Changes to a nanobody against an acyl-CoA-binding protein homolog

The target was an acyl-CoA-binding protein homolog from Opiinae, with this sequence: MSLDQDFLKAAESVRNLAKRLLEVDALEFYALYKQATFGDINIERSSAKDHPAKAKWDQWNKKKGMSKDDAKKAYISFVNSTLPKYK

The starting nanobody, numbered sequentially along its chain, was: QVQLQESGGGLVQAGGSLRLSCTASGRTSNIEAMGWFRQAPGKEREFVATVSWSGGSTDYADSVKGRFTISRDNAKNTVYLQMNSLKPEDTAVYYCAASEYYGPFRASLMDYWGQGTQVTVSS

Here is the predicted structure of the unmutated complex.
Amino acid sequence: MSLDQDFLKAAESVRNLAKRLLEVDALEFYALYKQATFGDINIERSSAKDHPAKAKWDQWNKKKGMSKDDAKKAYISFVNSTLPKYK
Amino acid sequence: QVQLQESGGGLVQAGGSLRLSCTASGRTSNIEAMGWFRQAPGKEREFVATVSWSGGSTDYADSVKGRFTISRDNAKNTVYLQMNSLKPEDTAVYYCAASEYYGPFRASLMDYWGQGTQVTVSS
């Protein structure tokens, strides 16, 4: 199965998680997904108006420099290590 | 950049109905889901309903299941929230939200927000 297919399956698993996903994990899933799909963060931090928007920006910015393929691999790895605590 | 514009809020008696609309404009091709949150005075913003952009799957808060229906008009980049059998506890500012992230539909993870529309349900 290709890296892209593995990534999409992992993303589907996160989408189907219970709504009680811890915020720290939710931010990491978000950041790796954005890096995997859009690459380096492409918006200014000043455009983030509130604390949740700044937190998302900061987490995505931490992934800066990671290739899209490496971010897909990291996303898959994080899903596999994290999903069991929500089952 | 995406802009979201809500409409359709107002005052209605308990048992009545309202239909909210939200139109997305700008760079909308990356939207994965749209939906609604609401915030009553003194409460945290809470999830109401969402519809995915591909496939059209829906989800609802337990408090609105069976009374509210979310739908999407793909040609108009618009989502609707049909609110039936309204109760005073449905009184809130209703916010449209959208995400470019294929994941849980949570307030903290939304990429775009509307300005909100007031819904007031009188007893």
């Amino acid at each position: 199965m290709s890296l892209d297919q593995d990534f999409l399956k992992a993303a589907e698993s996160v989408r189907n998680l219970a709504k009680r996903l811890l915020e720290v994990d939710a931010l990491e899933f978000y950041a790796l997904y954005k890096q995997a799909t859009f690459g380096d963060i492409n918006i200014e931090r000043s455009s983030a108006k509130d604390h949740p928007a700044k937190a998302k920006w900061d987490q995505w910015n931490k992934k800066k420099g990671m290739s899209k393929d490496d971010a897909k691999k990291a996303y898959i790895s994080f899903v596999n290590s994290t999903l069991p605590k929500y089952k | 950049q995406v802009q979201l514009q809500e409409s359709g809020g107002g005052l209605v008696q308990a048992g009545g109905s309202l239909r909210l609309s939200c139109t997305a404009s700008g760079r909308t091709s990356n939207i994965e889901a749209m939906g609604w949150f609401r915030q009553a005075p003194g409460k945290e913003r809470e999830f109401v309903a969402t519809v995915s952009w591909s496939g059209g799957s829906t989800d609802y808060a337990d408090s609105v299941k069976g009374r509210f229906t979310i739908s999407r008009d793909n040609a108009k980049n618009t989502v609707y929230l049909q609110m039936n059998s309204l109760k005073p506890e449905d009184t809130a500012v209703y916010y449209c939200a959208a995400s470019e992230y294929y994941g849980p539909f949570r307030a903290s993870l939304m990429d775009y927000w509307g300005q909100g529309t007031q819904v007031t349900v009188s007893s």

All structures and all shifts in binding described here were predicted, and none was measured.

The first trial was E100D, in the nanobody's CDR3, where the glutamate formed a salt bridge with target K34 and lay against F38. The change was predicted to be tolerated, and the starting design remained the baseline, the best design so far on which each trial was built. Aspartate kept both contacts, suggesting that a carboxylate could reach the lysine from a shorter side chain.

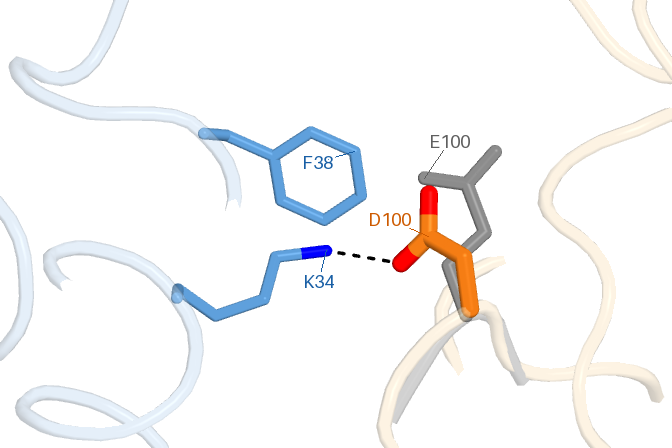
E100D beside target K34 and F38, with the old side chain in gray, the new one in orange and target residues in blue. In every panel, a dashed line is a polar contact in that particular model; a bond that most other predictions lack is treated as absent in the text.

In CDR2, S57G removed a serine side chain that only grazed target R15. The modelled interaction was essentially unchanged, and the baseline stood. Glycine had no steady contact with the target, so the serine had probably contributed little.

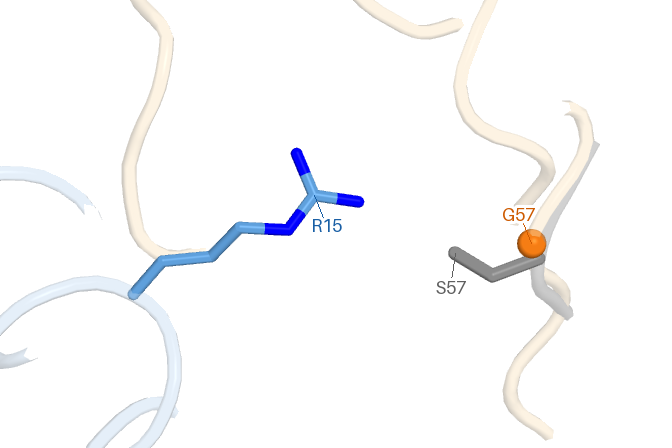
S57G with target R15.

N30D put a charge on a CDR1 residue that rested against target F38. This was computed to be neutral and was not carried forward. Aspartate, nearly the same shape as asparagine, still met F38. Elsewhere the backbone of nanobody G103 gained a hydrogen bond to target R15, while nanobody Y102 lost touch with target A11.

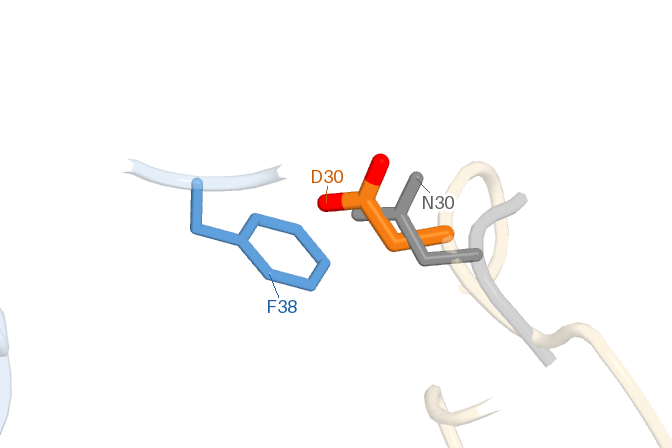
N30D with target F38.

D111Y replaced a CDR3 aspartate that hydrogen-bonded to target Y30 and formed a salt bridge with K34. By the model, the variant was less likely to bind, and it was dropped. It could not be placed reliably on the target, so its contacts were unknown. A large, neutral ring was presumably a poor substitute for a compact carboxylate serving both a hydroxyl and a lysine.

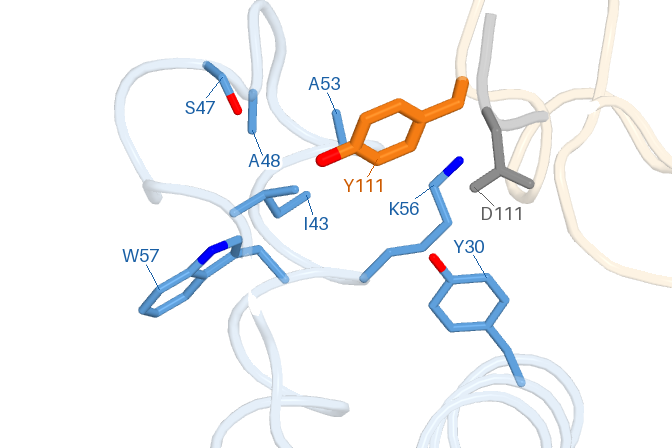
D111Y with target Y30, K56 and nearby residues.

E100W returned to the glutamate that paired with target K34 and touched F38. The change was computed to be unfavorable, and glutamate stayed. No dependable binding geometry emerged. Since aspartate had been tolerated, the likely trouble was the lost negative charge, the bulk of the indole, or both.

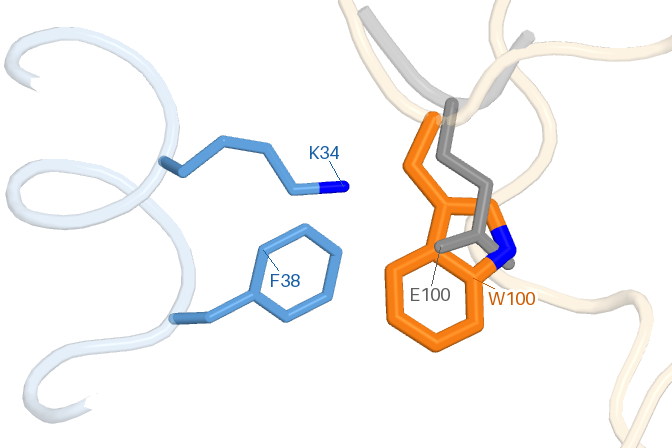
E100W with target K34 and F38.

Y102R altered a CDR3 tyrosine that lay against target A11, E12, R15 and Y33 and hydrogen-bonded to E12. The modelled interaction got stronger, and this became the baseline. Arginine kept the contacts with A11 and Y33 but not the others. Further along the loop, P104 now met target L21, and R106 hydrogen-bonded to the backbone of target A18. The arginine's own contacts did not explain the gain; giving up the rigid ring may have let the loop settle better.

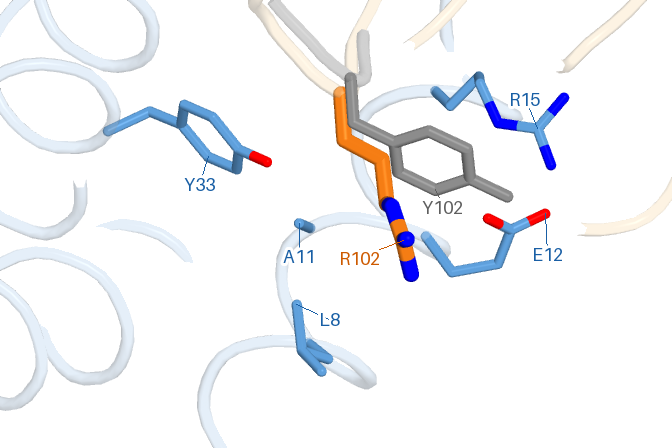
Y102R with target L8, A11, E12, R15 and Y33.

Next came E32H, at a CDR1 glutamate that hydrogen-bonded to target Y33. It was predicted to be damaging and was discarded. The model gave no trustworthy arrangement of the complex. A carboxylate is a good acceptor for a tyrosine hydroxyl, and the shorter, mostly neutral histidine may have been unable to take over that role.

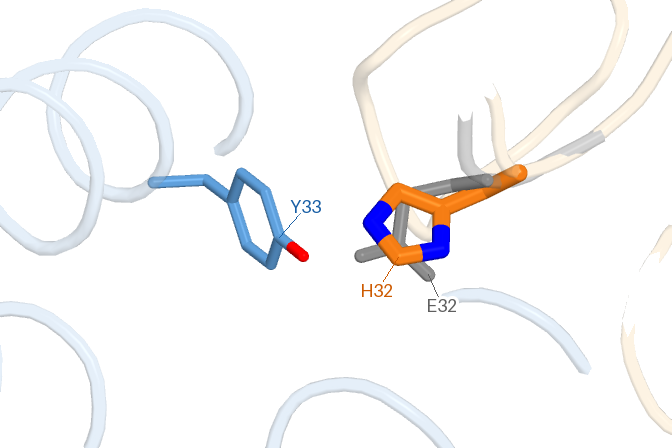
E32H with target Y33.

Y101I exchanged a CDR3 tyrosine that sat against target F29, Y30 and Y33 for a branched aliphatic residue. The change was predicted to be advantageous and joined Y102R in the baseline. Isoleucine lay against Y30, Y33 and K34, while nanobody R106 picked up a contact with target A26. A compact hydrocarbon probably fitted between the target's rings and the lysine's aliphatic stem better than another ring did.

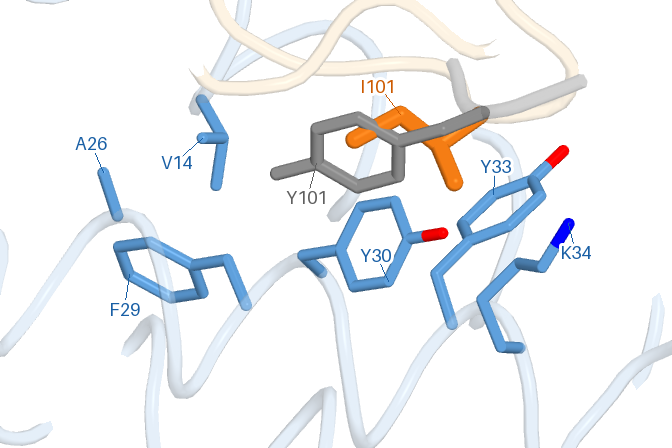
Y101I with target F29, Y30, Y33, K34 and nearby residues.

L109F enlarged a CDR3 leucine that contacted target A26, Y30 and K56. The modelled interaction got weaker, so leucine was retained. Phenylalanine still reached A26 and Y30 but lost K56. Nanobody E32 also lost its hydrogen bond to target Y33, and nanobody R106 left target A26. The ring may have been too large or too flat for the site, shifting the surrounding contacts.

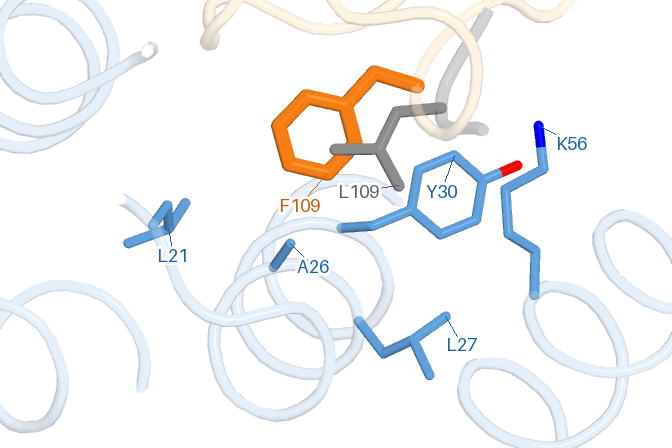
L109F with target A26, Y30, K56 and nearby residues.

R102A cut back the arginine that lay along target A11 and Y33. This was computed to be unfavorable, and the baseline held. Alanine touched only Y33. Nanobody D111 switched its salt bridge from target K34 to K56, and nanobody S57 lost a hydrogen bond it had been making to target R15. A methyl group was probably too short to cover A11.

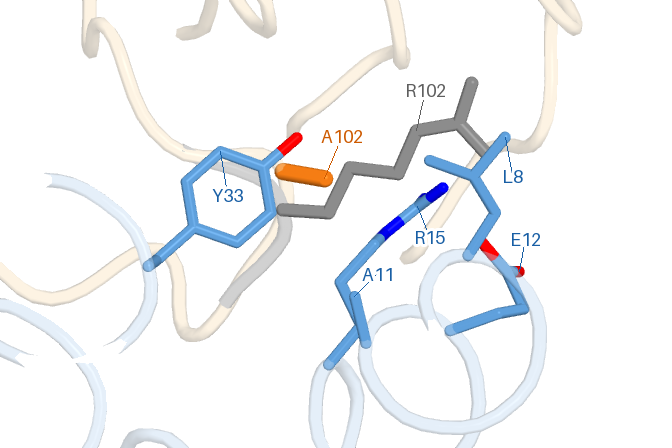
R102A with target L8, A11, E12, R15 and Y33.

R106H changed a CDR3 arginine that hydrogen-bonded to the backbone of target L21, in a loop, lay against L21 and A26, and formed a salt bridge with E23. The variant was much less likely to bind, by the model, and was set aside. Histidine merely brushed A18, L21 and A26. The hydrogen bonds from nanobody S108 to target E23 and from nanobody D111 to target Y30 also disappeared. Arginine's reach, charge and hydrogen-bond donors together seemed to anchor this stretch of CDR3.

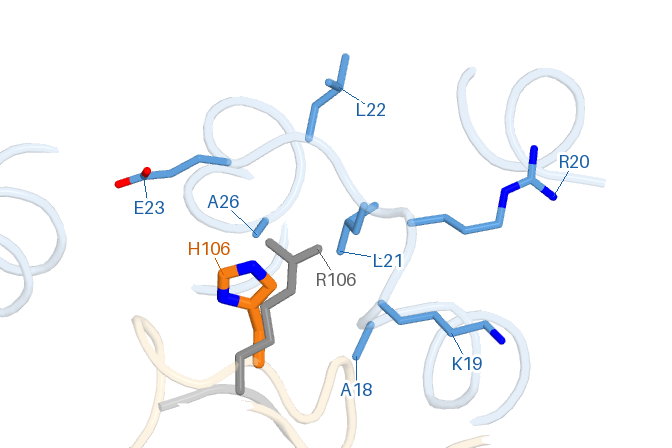
R106H with target A18, L21, E23, A26 and nearby residues.

M110T involved a CDR3 methionine whose contact with the target was a hydrogen bond from its backbone to K56. The change was predicted to be severely damaging and was not kept. The complex could not be modelled with any certainty. Threonine offers the same backbone groups, so the contact alone did not explain this. Its branching close to the main chain may have disturbed the loop, or methionine may have supported the nanobody's own structure.

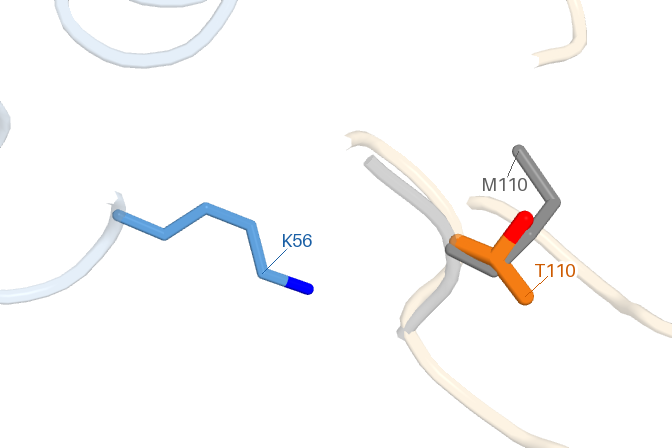
M110T laid onto the earlier design's pose, with target K56.

L109K brought a positive charge to the leucine site among target A26, Y30 and K56. The modelled interaction got far weaker, and the baseline was unchanged. No reliable placement was found. Lysine would have put its charge in a largely nonpolar spot beside another lysine. Taken with L109F, this suggested that the site needed a hydrophobic side chain of about leucine's size.

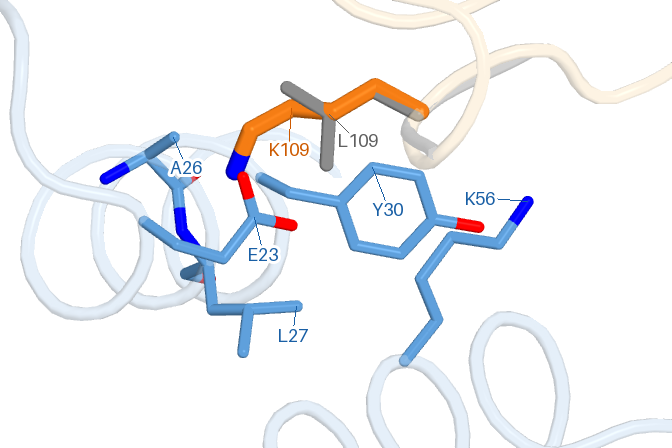
L109K laid onto the earlier design's pose, with target A26, Y30, K56 and nearby residues.

R102N put a shorter, neutral residue in place of the arginine against target A11 and Y33. It was predicted to be tolerated, with no clear gain, so arginine stayed. Asparagine kept both contacts and hydrogen-bonded to target E12. Positive charge therefore seemed dispensable here. Nanobody D111 again moved from target K34 to K56, which made that switch an unlikely explanation for the cost of alanine.

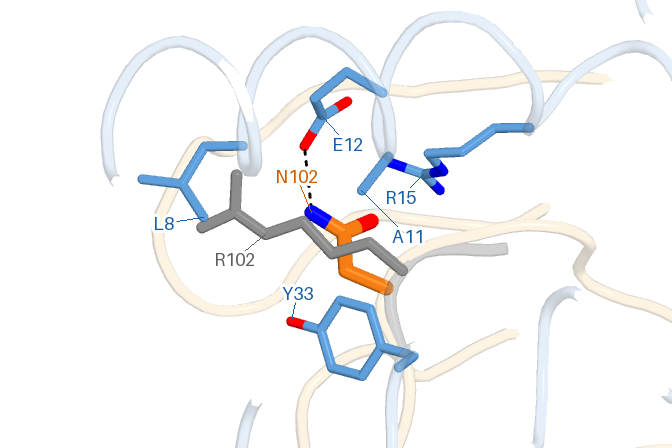
R102N with target L8, A11, E12, R15 and Y33.

I101L moved the branch point of the isoleucine nestled against target Y30, Y33 and K34. This was computed to be unfavorable, and isoleucine remained. Leucine touched the same residues, but the hydrogen bonds from nanobody E32 to target Y33 and from nanobody S57 to target R15 were lost. Nanobody R102 also came close to the like charge of R15. Isoleucine's shape, beyond its hydrophobicity, apparently helped position its neighbors.

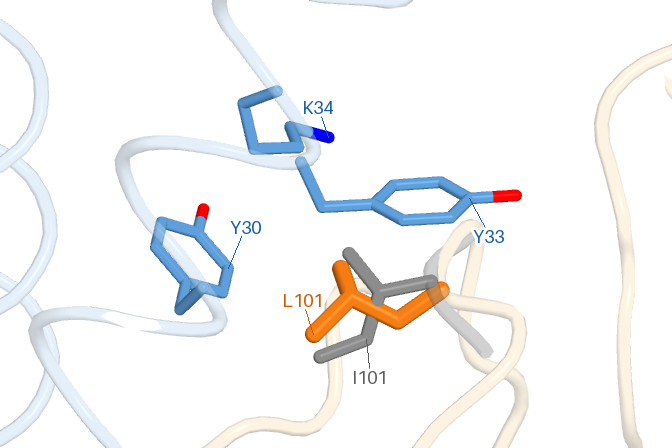
I101L with target Y30, Y33 and K34.

R102S placed a small polar residue where arginine met target A11 and Y33. By the model, binding became less likely, and the change was dropped. Like alanine, serine touched only Y33, and nanobody R106 no longer lay against target L21. The position seemed to suit a side chain long enough to reach A11, although tyrosine had reached it too, so length was not the whole explanation.

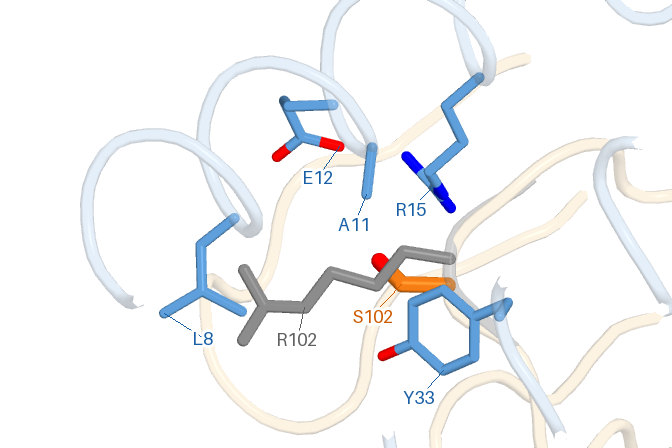
R102S with target L8, A11, E12, R15 and Y33.

P104I replaced a CDR3 proline that rested on target V14 and L21. The change was computed to be strongly favorable and entered the baseline. Isoleucine kept those contacts and extended to A18 and F29. Nanobody R102 now reached target E12, and nanobody L109 met target L27, although the bond from nanobody S57 to target R15 was lost. The larger side chain probably filled a hydrophobic patch that proline had only partly covered, and removing proline's backbone constraint may also have helped.

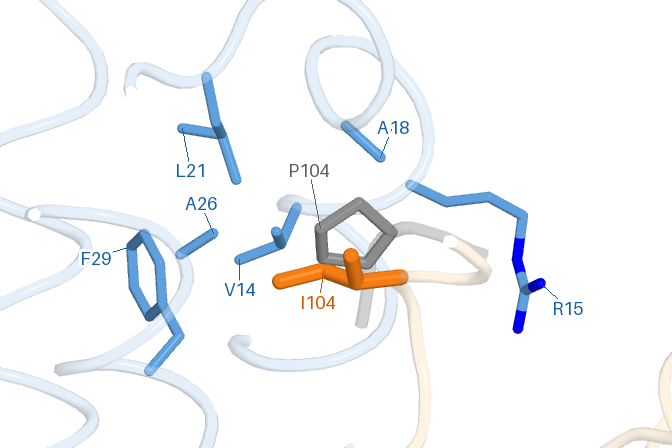
P104I with target V14, A18, L21, F29 and nearby residues.

G103D added a side chain to a CDR3 glycine that lightly skimmed target A11, V14, R15 and A18. It was predicted to be highly damaging, so glycine was kept. Aspartate contacted A11 and R15 and even formed a salt bridge with R15, but nanobody R102 lost its contact and salt bridge with target E12. The loop probably needed glycine's small size or backbone freedom so close to the target helix, and the new ion pair did not compensate.

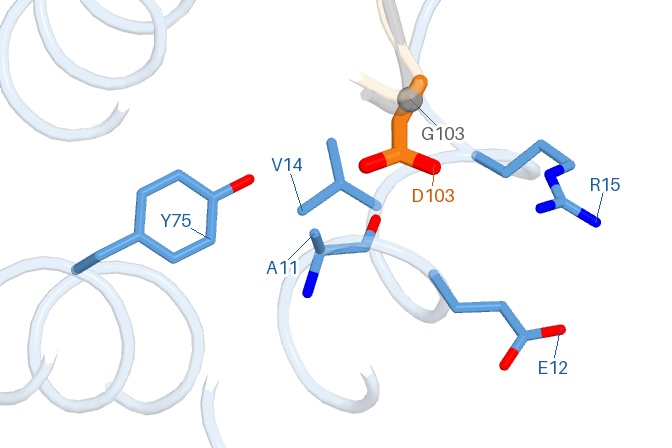
G103D with target A11, E12, V14, R15 and Y75.

S108L swapped a CDR3 serine that hydrogen-bonded to target E23 for a hydrophobic residue. The modelled interaction stayed about the same, and the change was not adopted. Leucine lay against E23, L27 and P52, and its backbone hydrogen-bonded to K56. Meanwhile nanobody R106 lost its salt bridge to target E23 and its side-chain packing with L21 and A26. The gains and losses apparently cancelled, which also suggested that this salt bridge alone did not account for the value of R106.

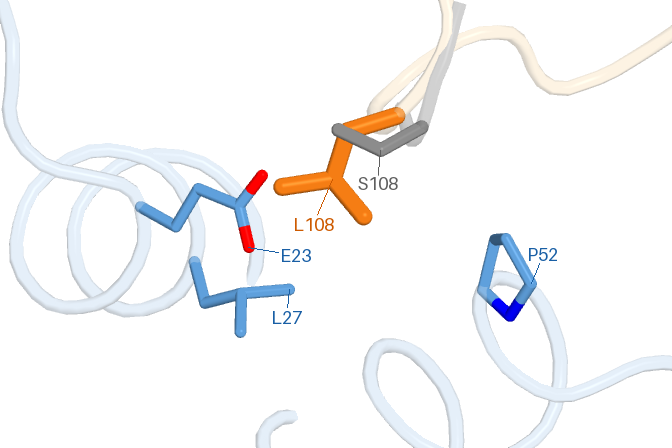
S108L with target E23, L27 and P52.

The best design overall carried Y101I+Y102R+P104I, all in CDR3. It was predicted to bind far better than the starting nanobody, with a confidently modelled interface.

Its sequence was: QVQLQESGGGLVQAGGSLRLSCTASGRTSNIEAMGWFRQAPGKEREFVATVSWSGGSTDYADSVKGRFTISRDNAKNTVYLQMNSLKPEDTAVYYCAASEIRGIFRASLMDYWGQGTQVTVSS

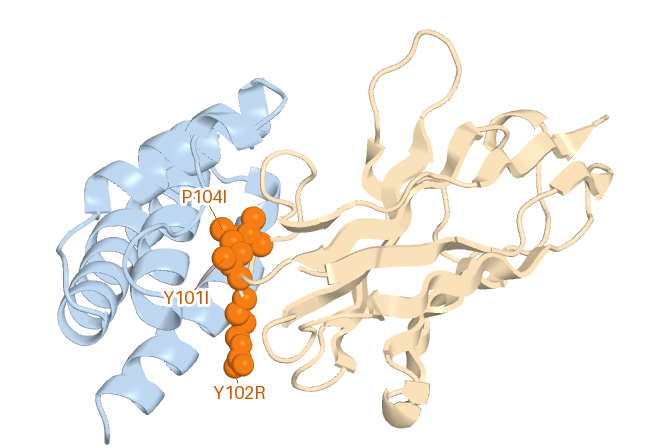
The whole final complex, with the target in pale blue, the nanobody in pale orange and the side chains that differ from the start as orange spheres.

For this target, the predictions favored a CDR3 that laid well-fitted aliphatic side chains across the helical surface. On the nanobody, that meant isoleucine at 104 against target V14, A18, L21 and F29, isoleucine at 101 against target Y30, Y33 and K34, and leucine at 109 against target A26, L27, Y30 and K56. Nanobody position 102 did best with arginine or asparagine reaching target A11 and Y33, while 103 favored glycine and 110 methionine.

Around this core, the predictions favored arginine at nanobody 106, facing the target's L21 backbone and E23, and acidic residues at nanobody 100, 111 and 32, facing target K34, Y30 and Y33. Nanobody positions 30, 57 and 108 accepted the substitutions tried. The changes to avoid, by the model, were rings in place of those acids or of R106, tyrosine or leucine at 101, phenylalanine or lysine at 109, very small residues at 102, threonine at 110, and aspartate at 103, even though it offered a new salt bridge.